The binder covers a mostly helical face of an ATP-binding protein from Cyanophyceae, where exposed hydrophobic side chains lie among polar and charged ones. The structures and binding effects described here may be plausible, but all are computed, not measured.

Target: MGSKTSQLQVRSTLDELSPVLDWFNQLHQPAIPKTIWMQCQTALAEGLTNAIRHAHTGKPAKTPIEIVVTIQARSIEIRIWDEGAAFDLAQRLAALPQTVSPDAIGGRGLLLLQQFSDHLSYVRSGDRNCLLIVKHYAAMA

Starting binder: SFEELLKRRNGALSRRLRVLAEVLELLIDERGDESAREEIIAAIERVPDDSEDELADYVLRMVPR

This is the structural model for those sequences.
């Protein structure tokens, strides 16, 4: 089973959440356990909400968000590209809790991202920020 | 299912809340935790904003560390 990459660009509005998740679910492969896929879907929903509500605060709804999903034999990679300011990224990473305590700022969504990811990063590349969610899985028959 | 209970309770359901309900039900089914199931049913009867936060709390507690 080879690597497959799919991508979608959407506007920065919560109305896009349902179409993005419908698109994501069309990418599911039988070798991927449903629980793993649902955890990835949850992480995608929270990451997209973060891009819309926090990274793009005060930006027009037309501001693009790009979602790139790469499915490999033992891993799923989700990249969410936003156009948020570099300073906002540093502030949010510095505020990210080191424990499971649910703080008010970006609270439960960030904790869910941490809990459902085997690797999580949020870095600036060029004029955009990239949230990378990596989930490993053992393929089903 | 938790999604169906939430929809009956409120008549409408955000997509984010549906996703949380679905992953939580899968985790409970994998663990066989009927006591947690009863607690979550009670939480679902709250207003949608409170239910979403409480479902997130239960999911966080059920994910292995």
């Amino acid at each position: 089973m080879g690597s497959k990459t799919s991508q979608l660009q959407v506007r920065s509005t919560l109305d896009e959440l349902s179409p993005v998740l419908d698109w994501f679910n069309q990418l599911h492969q039988p070798a991927i356990p449903k629980t793993i896929w649902m955890q990835c879907q949850t992480a995608l929903a929270e990451g997209l909400t973060n891009a819309i509500r926090h990274a793009h605060t005060g930006k027009p709804a037309k501001t693009p968000i790009e979602i790139v999903v790469t499915i490999q034999a033992r891993s799923i990679e989700i990249r969410i590209w936003d156009e948020g300011a570099a300073f906002d990224l540093a502030q949010r990473l510095a505020a990210l809790p080191q424990t499971v305590s649910p703080d008010a700022i970006g609270g439960r969504g960030l904790l869910l991202l941490q809990q459902f990811s085997d690797h999580l990063s949020y870095v600036r590349s060029g004029d955009r920020n990239c949230l990378l969610i990596v989930k490993h899985y053992a393929a089903m028959a | 299912s938790f999604e169906e209970l939430l929809k009956r309770r409120n008549g409408a359901l955000s997509r984010r809340l549906r996703v949380l309900a679905e992953v939580l039900e899968l985790l409970i089914d994998e663990r066989g935790d009927e006591s947690a199931r009863e607690e979550i049913i009670a939480a679902i009867e709250r207003v949608p904003d409170d239910s979403e936060d409480e479902l997130a709390d239960y999911v966080l507690r059920m994910v292995p560390r």

This minibinder meets the target through its second and fourth helices. Helix 2 runs past the target's L17, D22, M38 and E46, while helix 4 covers the target's R108, L112 and F116. Every substitution is in the binder and is made on the best design so far, which is replaced only when predicted binding improves.

## Design 1

Is the binder predicted to be worse after V63K/P64N than at the start? No, it is predicted to bind better, and both substitutions stay. On helix 4, K63 lies against the target's Q115 and F116 as valine did, despite the like charge of the target's K135. Position 64 still only grazes the target, but binder L27 now reaches the target's F116. Replacing proline may ease the helix end.

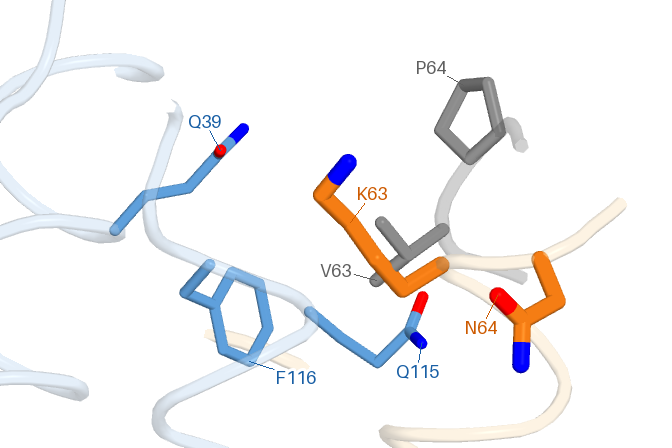
V63K/P64N near target Q115 and F116, with old side chains gray, new ones orange and target residues blue. In every panel, a dashed line is a polar contact in that particular model; the description keeps to bonds found in a majority of the models.

## Design 2

Is predicted binding lost with V23G/D29E? Yes, it declines sharply, and no reliable pose emerges. On helix 2, V23 rested against the target's F116, while D29 had no lasting contact. Glycine removes a hydrophobic side chain and tends to loosen helices, making it the likelier cause.

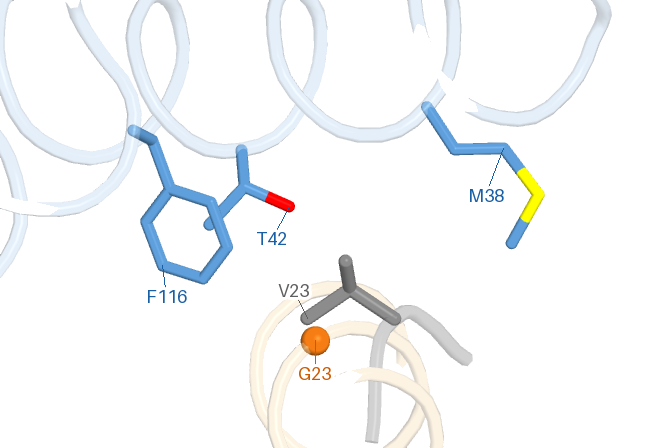
V23G with target M38, T42 and F116.

## Design 3

Does L17A/L26V/R46A leave the modelled target bound more firmly than the best design so far does? Yes, more firmly in the prediction, so all three stay. Binder positions 17 and 46 remain off the interface. V26 keeps leucine's contact with the target's M38 and adds T35. Binder V23 now meets the target's M38 and Q39, and binder E22 trades M38 for a hydrogen bond to Q41. The shorter valine may let helix 2 settle closer.

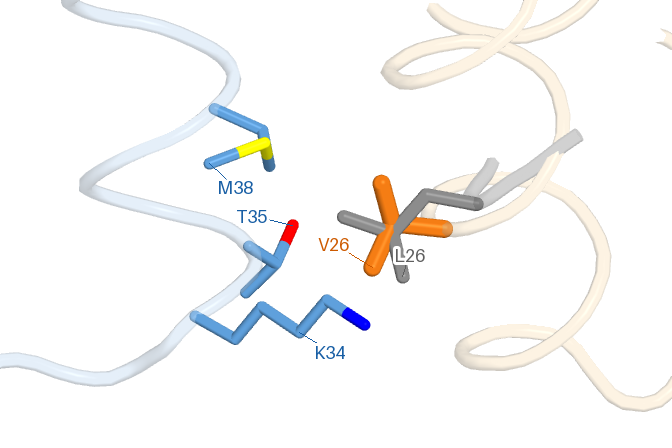
L26V with target K34, T35 and M38.

## Design 4

Is this a worse binder in the model after E30R/K63Y? Yes, it is predicted to bind far worse. R30 adds a hydrogen bond to the target's T35, and Y63 keeps the target's Q115 and F116. However, helix 2 loses contacts with the target's Q39 and Q41, suggesting that the larger side chains shift the binder.

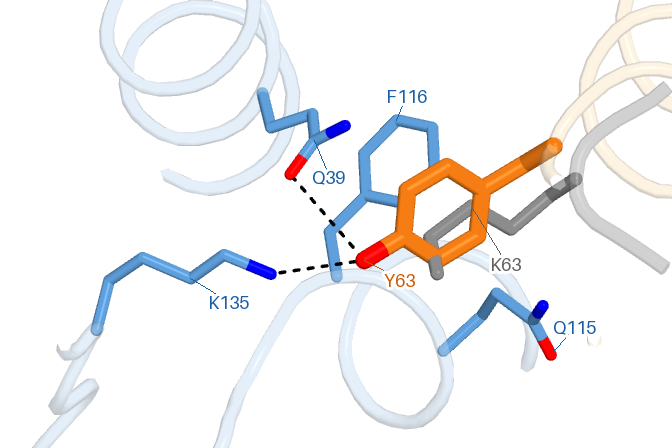
K63Y with target Q115, F116 and K135.

## Design 5

Does R15A/L20Y/D50G cost predicted binding? No, there is a gain, and all three stay. L20 only brushed the target, whereas Y20 lies against its L112 and hydrogen-bonds to its E46. Tyrosine's ring and hydroxyl seem suited to this mixed site. A15 still touches the target's L17 and S18 but gives up arginine's salt bridge to D22, which binder R18 takes over. Loop position 50 stays off the interface.

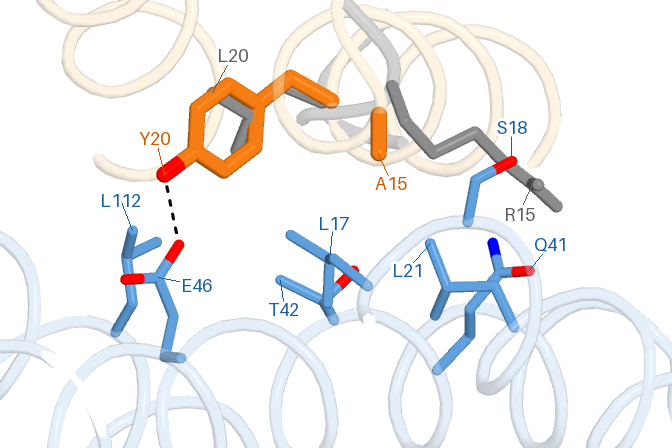
R15A/L20Y with target L17, S18, E46 and L112.

## Design 6

Is the target expected to be held more firmly after V23G/S51D/D57S? No, the predicted hold is far weaker. G23 loses the target's Q39 and hardly reaches M38. On helix 4, S57 replaces a salt bridge to the target's R108 with a hydrogen bond. Loop position 51 makes no lasting contact. Both helices probably give something up.

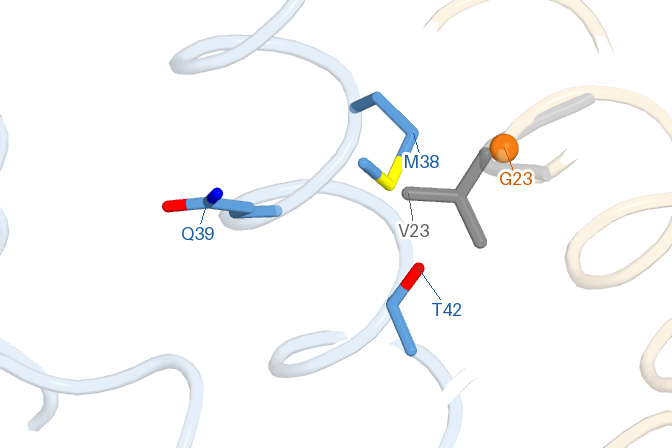
V23G with target M38, Q39 and T42.

## Design 7

Does R18Y/E22A/A56L make a worse binder in the prediction? Yes, it is modelled as worse. Y18 loses the salt bridge to the target's D22, and A22 the hydrogen bond to its Q41. L56 touches the target's R108 as alanine did, so its bulk apparently does not repay the polar losses.

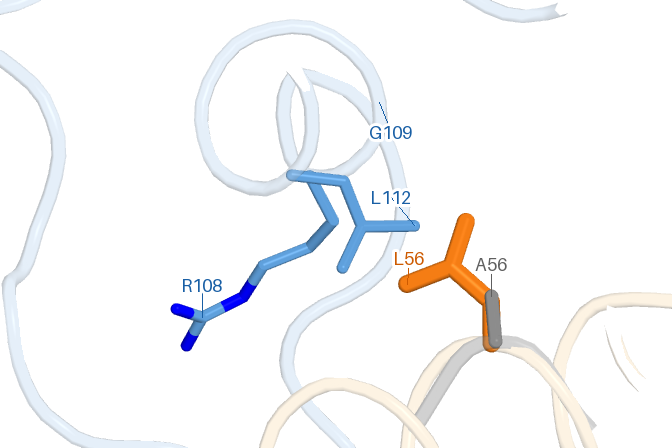
A56L with target R108 and L112.

## Design 8

Is modelled binding lost with V23F/E45A/K63A? Yes, it declines. F23 keeps the target's M38 and Q39 and adds F116, but A63 lets go of the target's Q115. Binder position 45 stays off the interface. Binder V19, Y20 and E22 each lose a contact, so the ring may push helix 2 out of place.

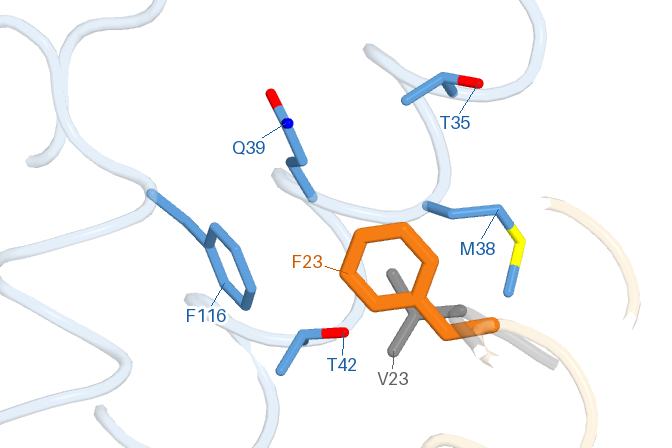
V23F with target M38, Q39 and F116.

## Design 9

Does Y20L/E22Q/V26L give a firmer predicted hold? No, a less firm one. L20 loses the hydrogen bond to the target's E46 and only skims the surface. Q22 touches the target's M38 instead of bonding to Q41, and L26 loses the target's K34. These losses fit the earlier gains with Y20 and V26, though neither is tested alone.

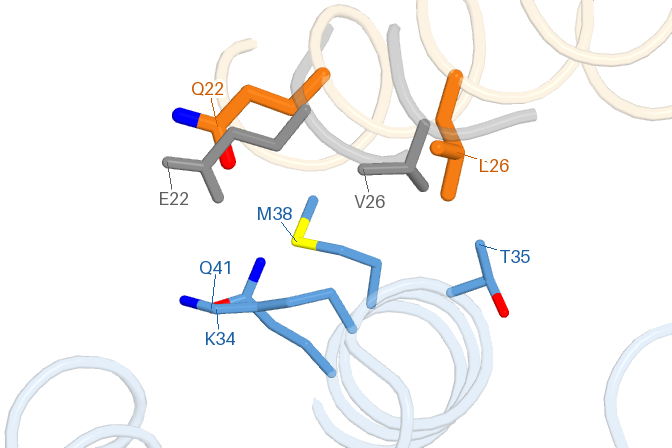
V26L/E22Q with target K34, M38 and Q41.

## Design 10

Is the current binder predicted to be worse after V23G/D29E? Yes, far worse. G23 loses valine's fit against the target's M38 and Q39, and position 29 again has no lasting contact. Binder V19 and K63 also lose contacts, suggesting that V23 helps seat both helices.

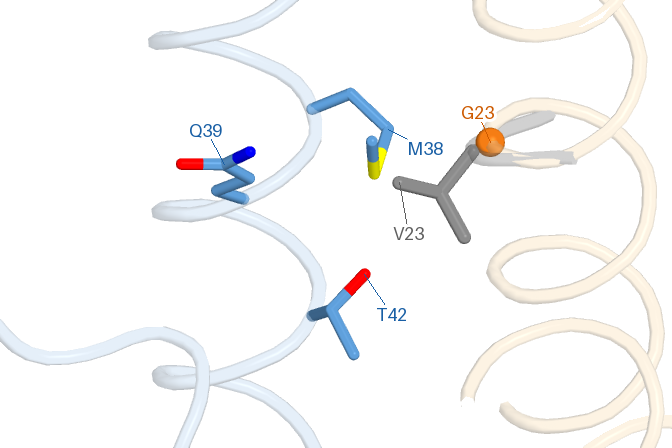
V23G with target M38, Q39 and T42.

## Design 11

Is predicted binding lost with V26I/L27W/A56T? Yes, it falls steeply. I26 keeps valine's contacts, and T56 adds the target's L112. On helix 2, W27 hydrogen-bonds to the target's T35 and meets Q39 and F116, where leucine made only glancing contact. Yet binder A15, V19 and V23 lose contacts, perhaps because tryptophan wedges the helix away.

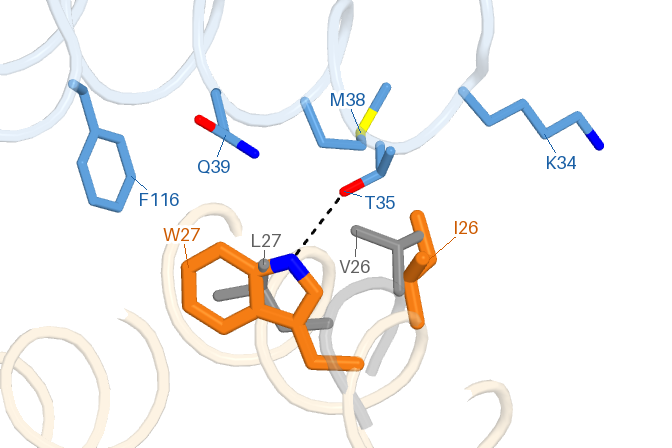
V26I/L27W with target T35, Q39 and F116.

## Design 12

Is the modelled target bound more firmly after A15E/R18A/D53N? No, the prediction is for a looser hold. A18 drops the salt bridge to the target's D22, and N53 trades one to the target's R108 for a backbone hydrogen bond. E15 keeps alanine's contacts but brings negative charge toward the target's acidic D22. Poorer charge pairing is a likely reason.

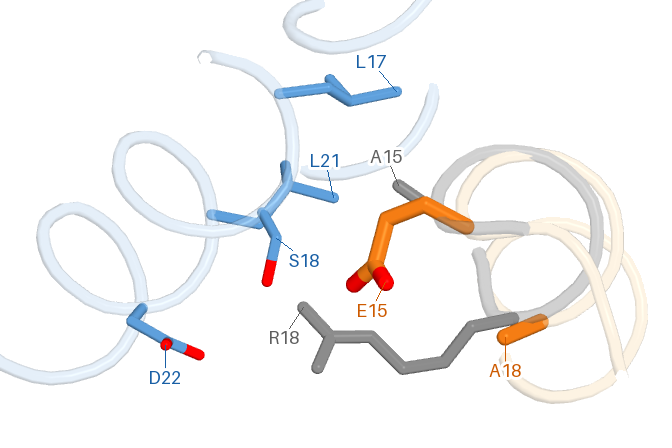
A15E/R18A with target L17, S18 and D22.

## Design 13

Is this a worse binder after A15L/E22D, as computed? Yes, predicted binding is weaker. L15 adds the target's L21, but binder V19 loses it. Aspartate at position 22 keeps the charge yet seems too short to bond to the target's Q41. Binder R18 also loses its salt bridge.

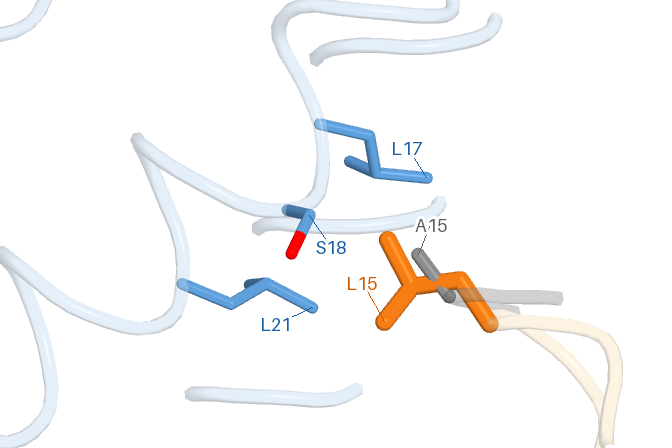
A15L with target L17, S18 and L21.

## Design 14

Does Y20K/E30Y/K63T cost predicted binding? Yes, heavily, and the model finds no dependable placement. The replaced residues touched the target's E46 and L112, its T35, and its Q115 and F116, respectively. With no new contacts to inspect, the cause remains open.

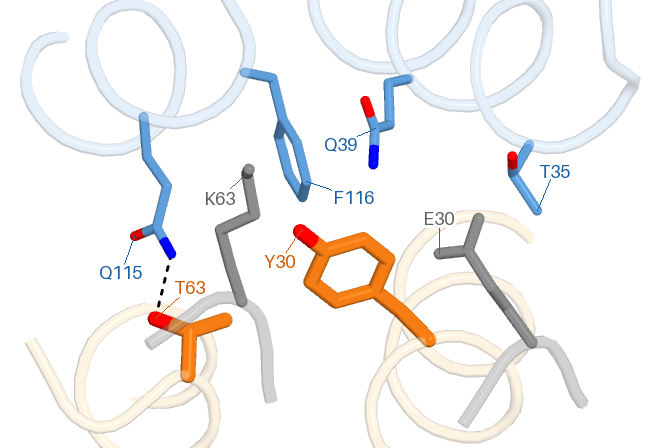
K63T/E30Y with target T35, Q115 and F116.

## Design 15

Does Y20K/V59I/L60R leave the target bound more firmly in the model? No, far less firmly, again without a reliable pose. Binder Y20, V59 and L60 all covered the target's L112. Two become positively charged, which probably suits neither that hydrophobic patch nor the target's nearby R108.

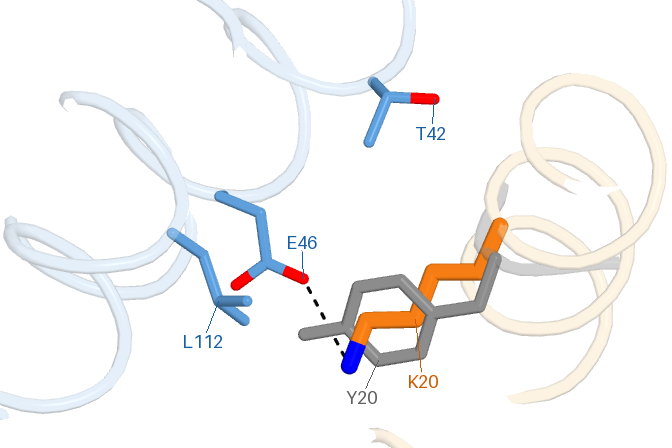
Y20K with target T42, E46 and L112.

## Design 16

Is the binder predicted to be worse after Y20F/D53Y/N64E? Yes, it is. F20 still lies against the target's E46 and L112 and adds T42, but has no hydroxyl to bond with. Y53 touches the target's R108 without a salt bridge, while position 64 remains peripheral. Aromatic contact apparently does not replace these polar pairings.

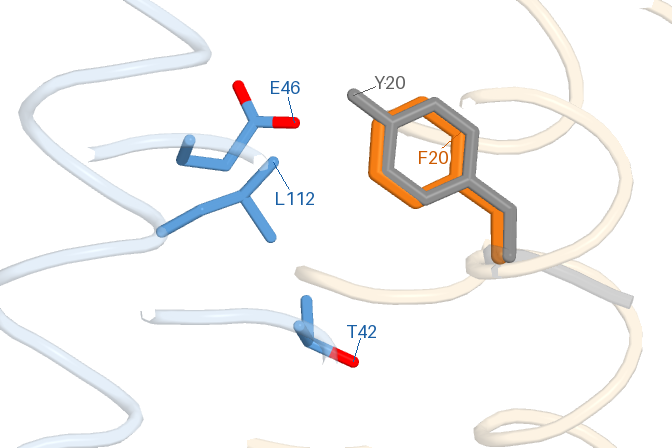
Y20F with target T42, E46 and L112.

## Design 17

Is computed binding lost with R18Y/V23S? Yes, by a wide margin. Y18 gives up the salt bridge to the target's D22. S23 keeps the target's M38 and hydrogen-bonds to T42, but loses Q39. A small polar side chain seems a poor stand-in for valine here.

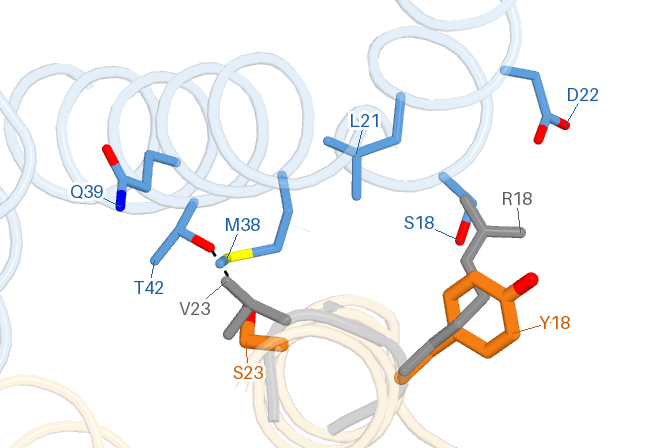
V23S/R18Y with target D22, M38 and T42.

## Design 18

Is the target expected to be held more firmly after E22K/D57E/L60I? No, the predicted hold weakens. E57 keeps the salt bridge to the target's R108, and I60 adds R108 to its contacts with L111 and L112. K22 loses the hydrogen bond to the target's Q41, and binder R18 loses its salt bridge, making the charge reversal the main suspect.

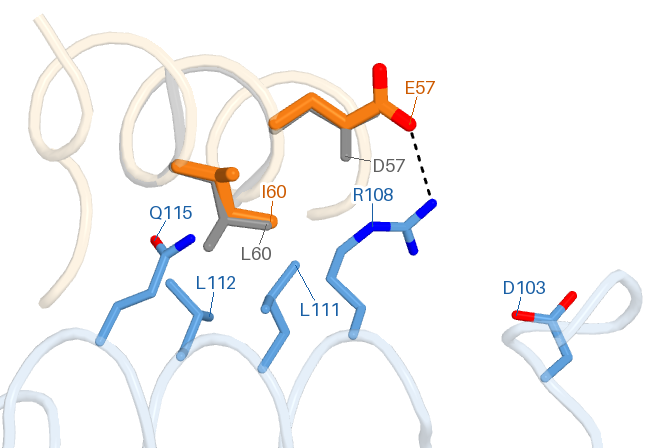
L60I/D57E with target R108, L111 and L112.

## What the target wants

Design 5 is the best overall, with a confidently modelled interface and far better predicted binding than the start. It carries R15A/L17A/L20Y/L26V/R46A/D50G/V63K/P64N.

Final binder: SFEELLKRRNGALSARARVYAEVLEVLIDERGDESAREEIIAAIEAVPDGSEDELADYVLRMKNR

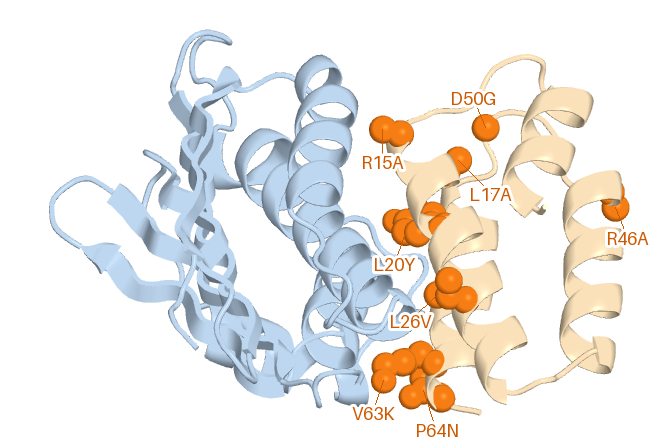
The final complex, with the target pale blue, the binder pale orange and side chains changed from the start as orange spheres.

Because substitutions came in groups, each position's preference is an inference. On helix 2, the predictions favor compact hydrophobic side chains: A15 against the target's L17 and S18, V19 against its L21 and T42, and V23 and V26 around its M38. Binder Y20 supplies both a ring for the target's L112 and a hydroxyl for its E46. Binder R16, R18 and E22 pair with the target's E46, D22 and Q41, respectively.

On helix 4, the predictions favor acidic side chains at 53 and 57 around the target's R108, with a small A56 between them. Hydrophobic V59 and L60 cover the target's L111, L112 and F116, and K63 lies along its Q115 and F116.

They disfavor glycine or serine at binder position 23, bulky rings at 23 or 27, positive charge at 20 or 60, and losing the polar pairings of R18, Y20 and E22. An added contact tends not to help when its neighbours lose theirs.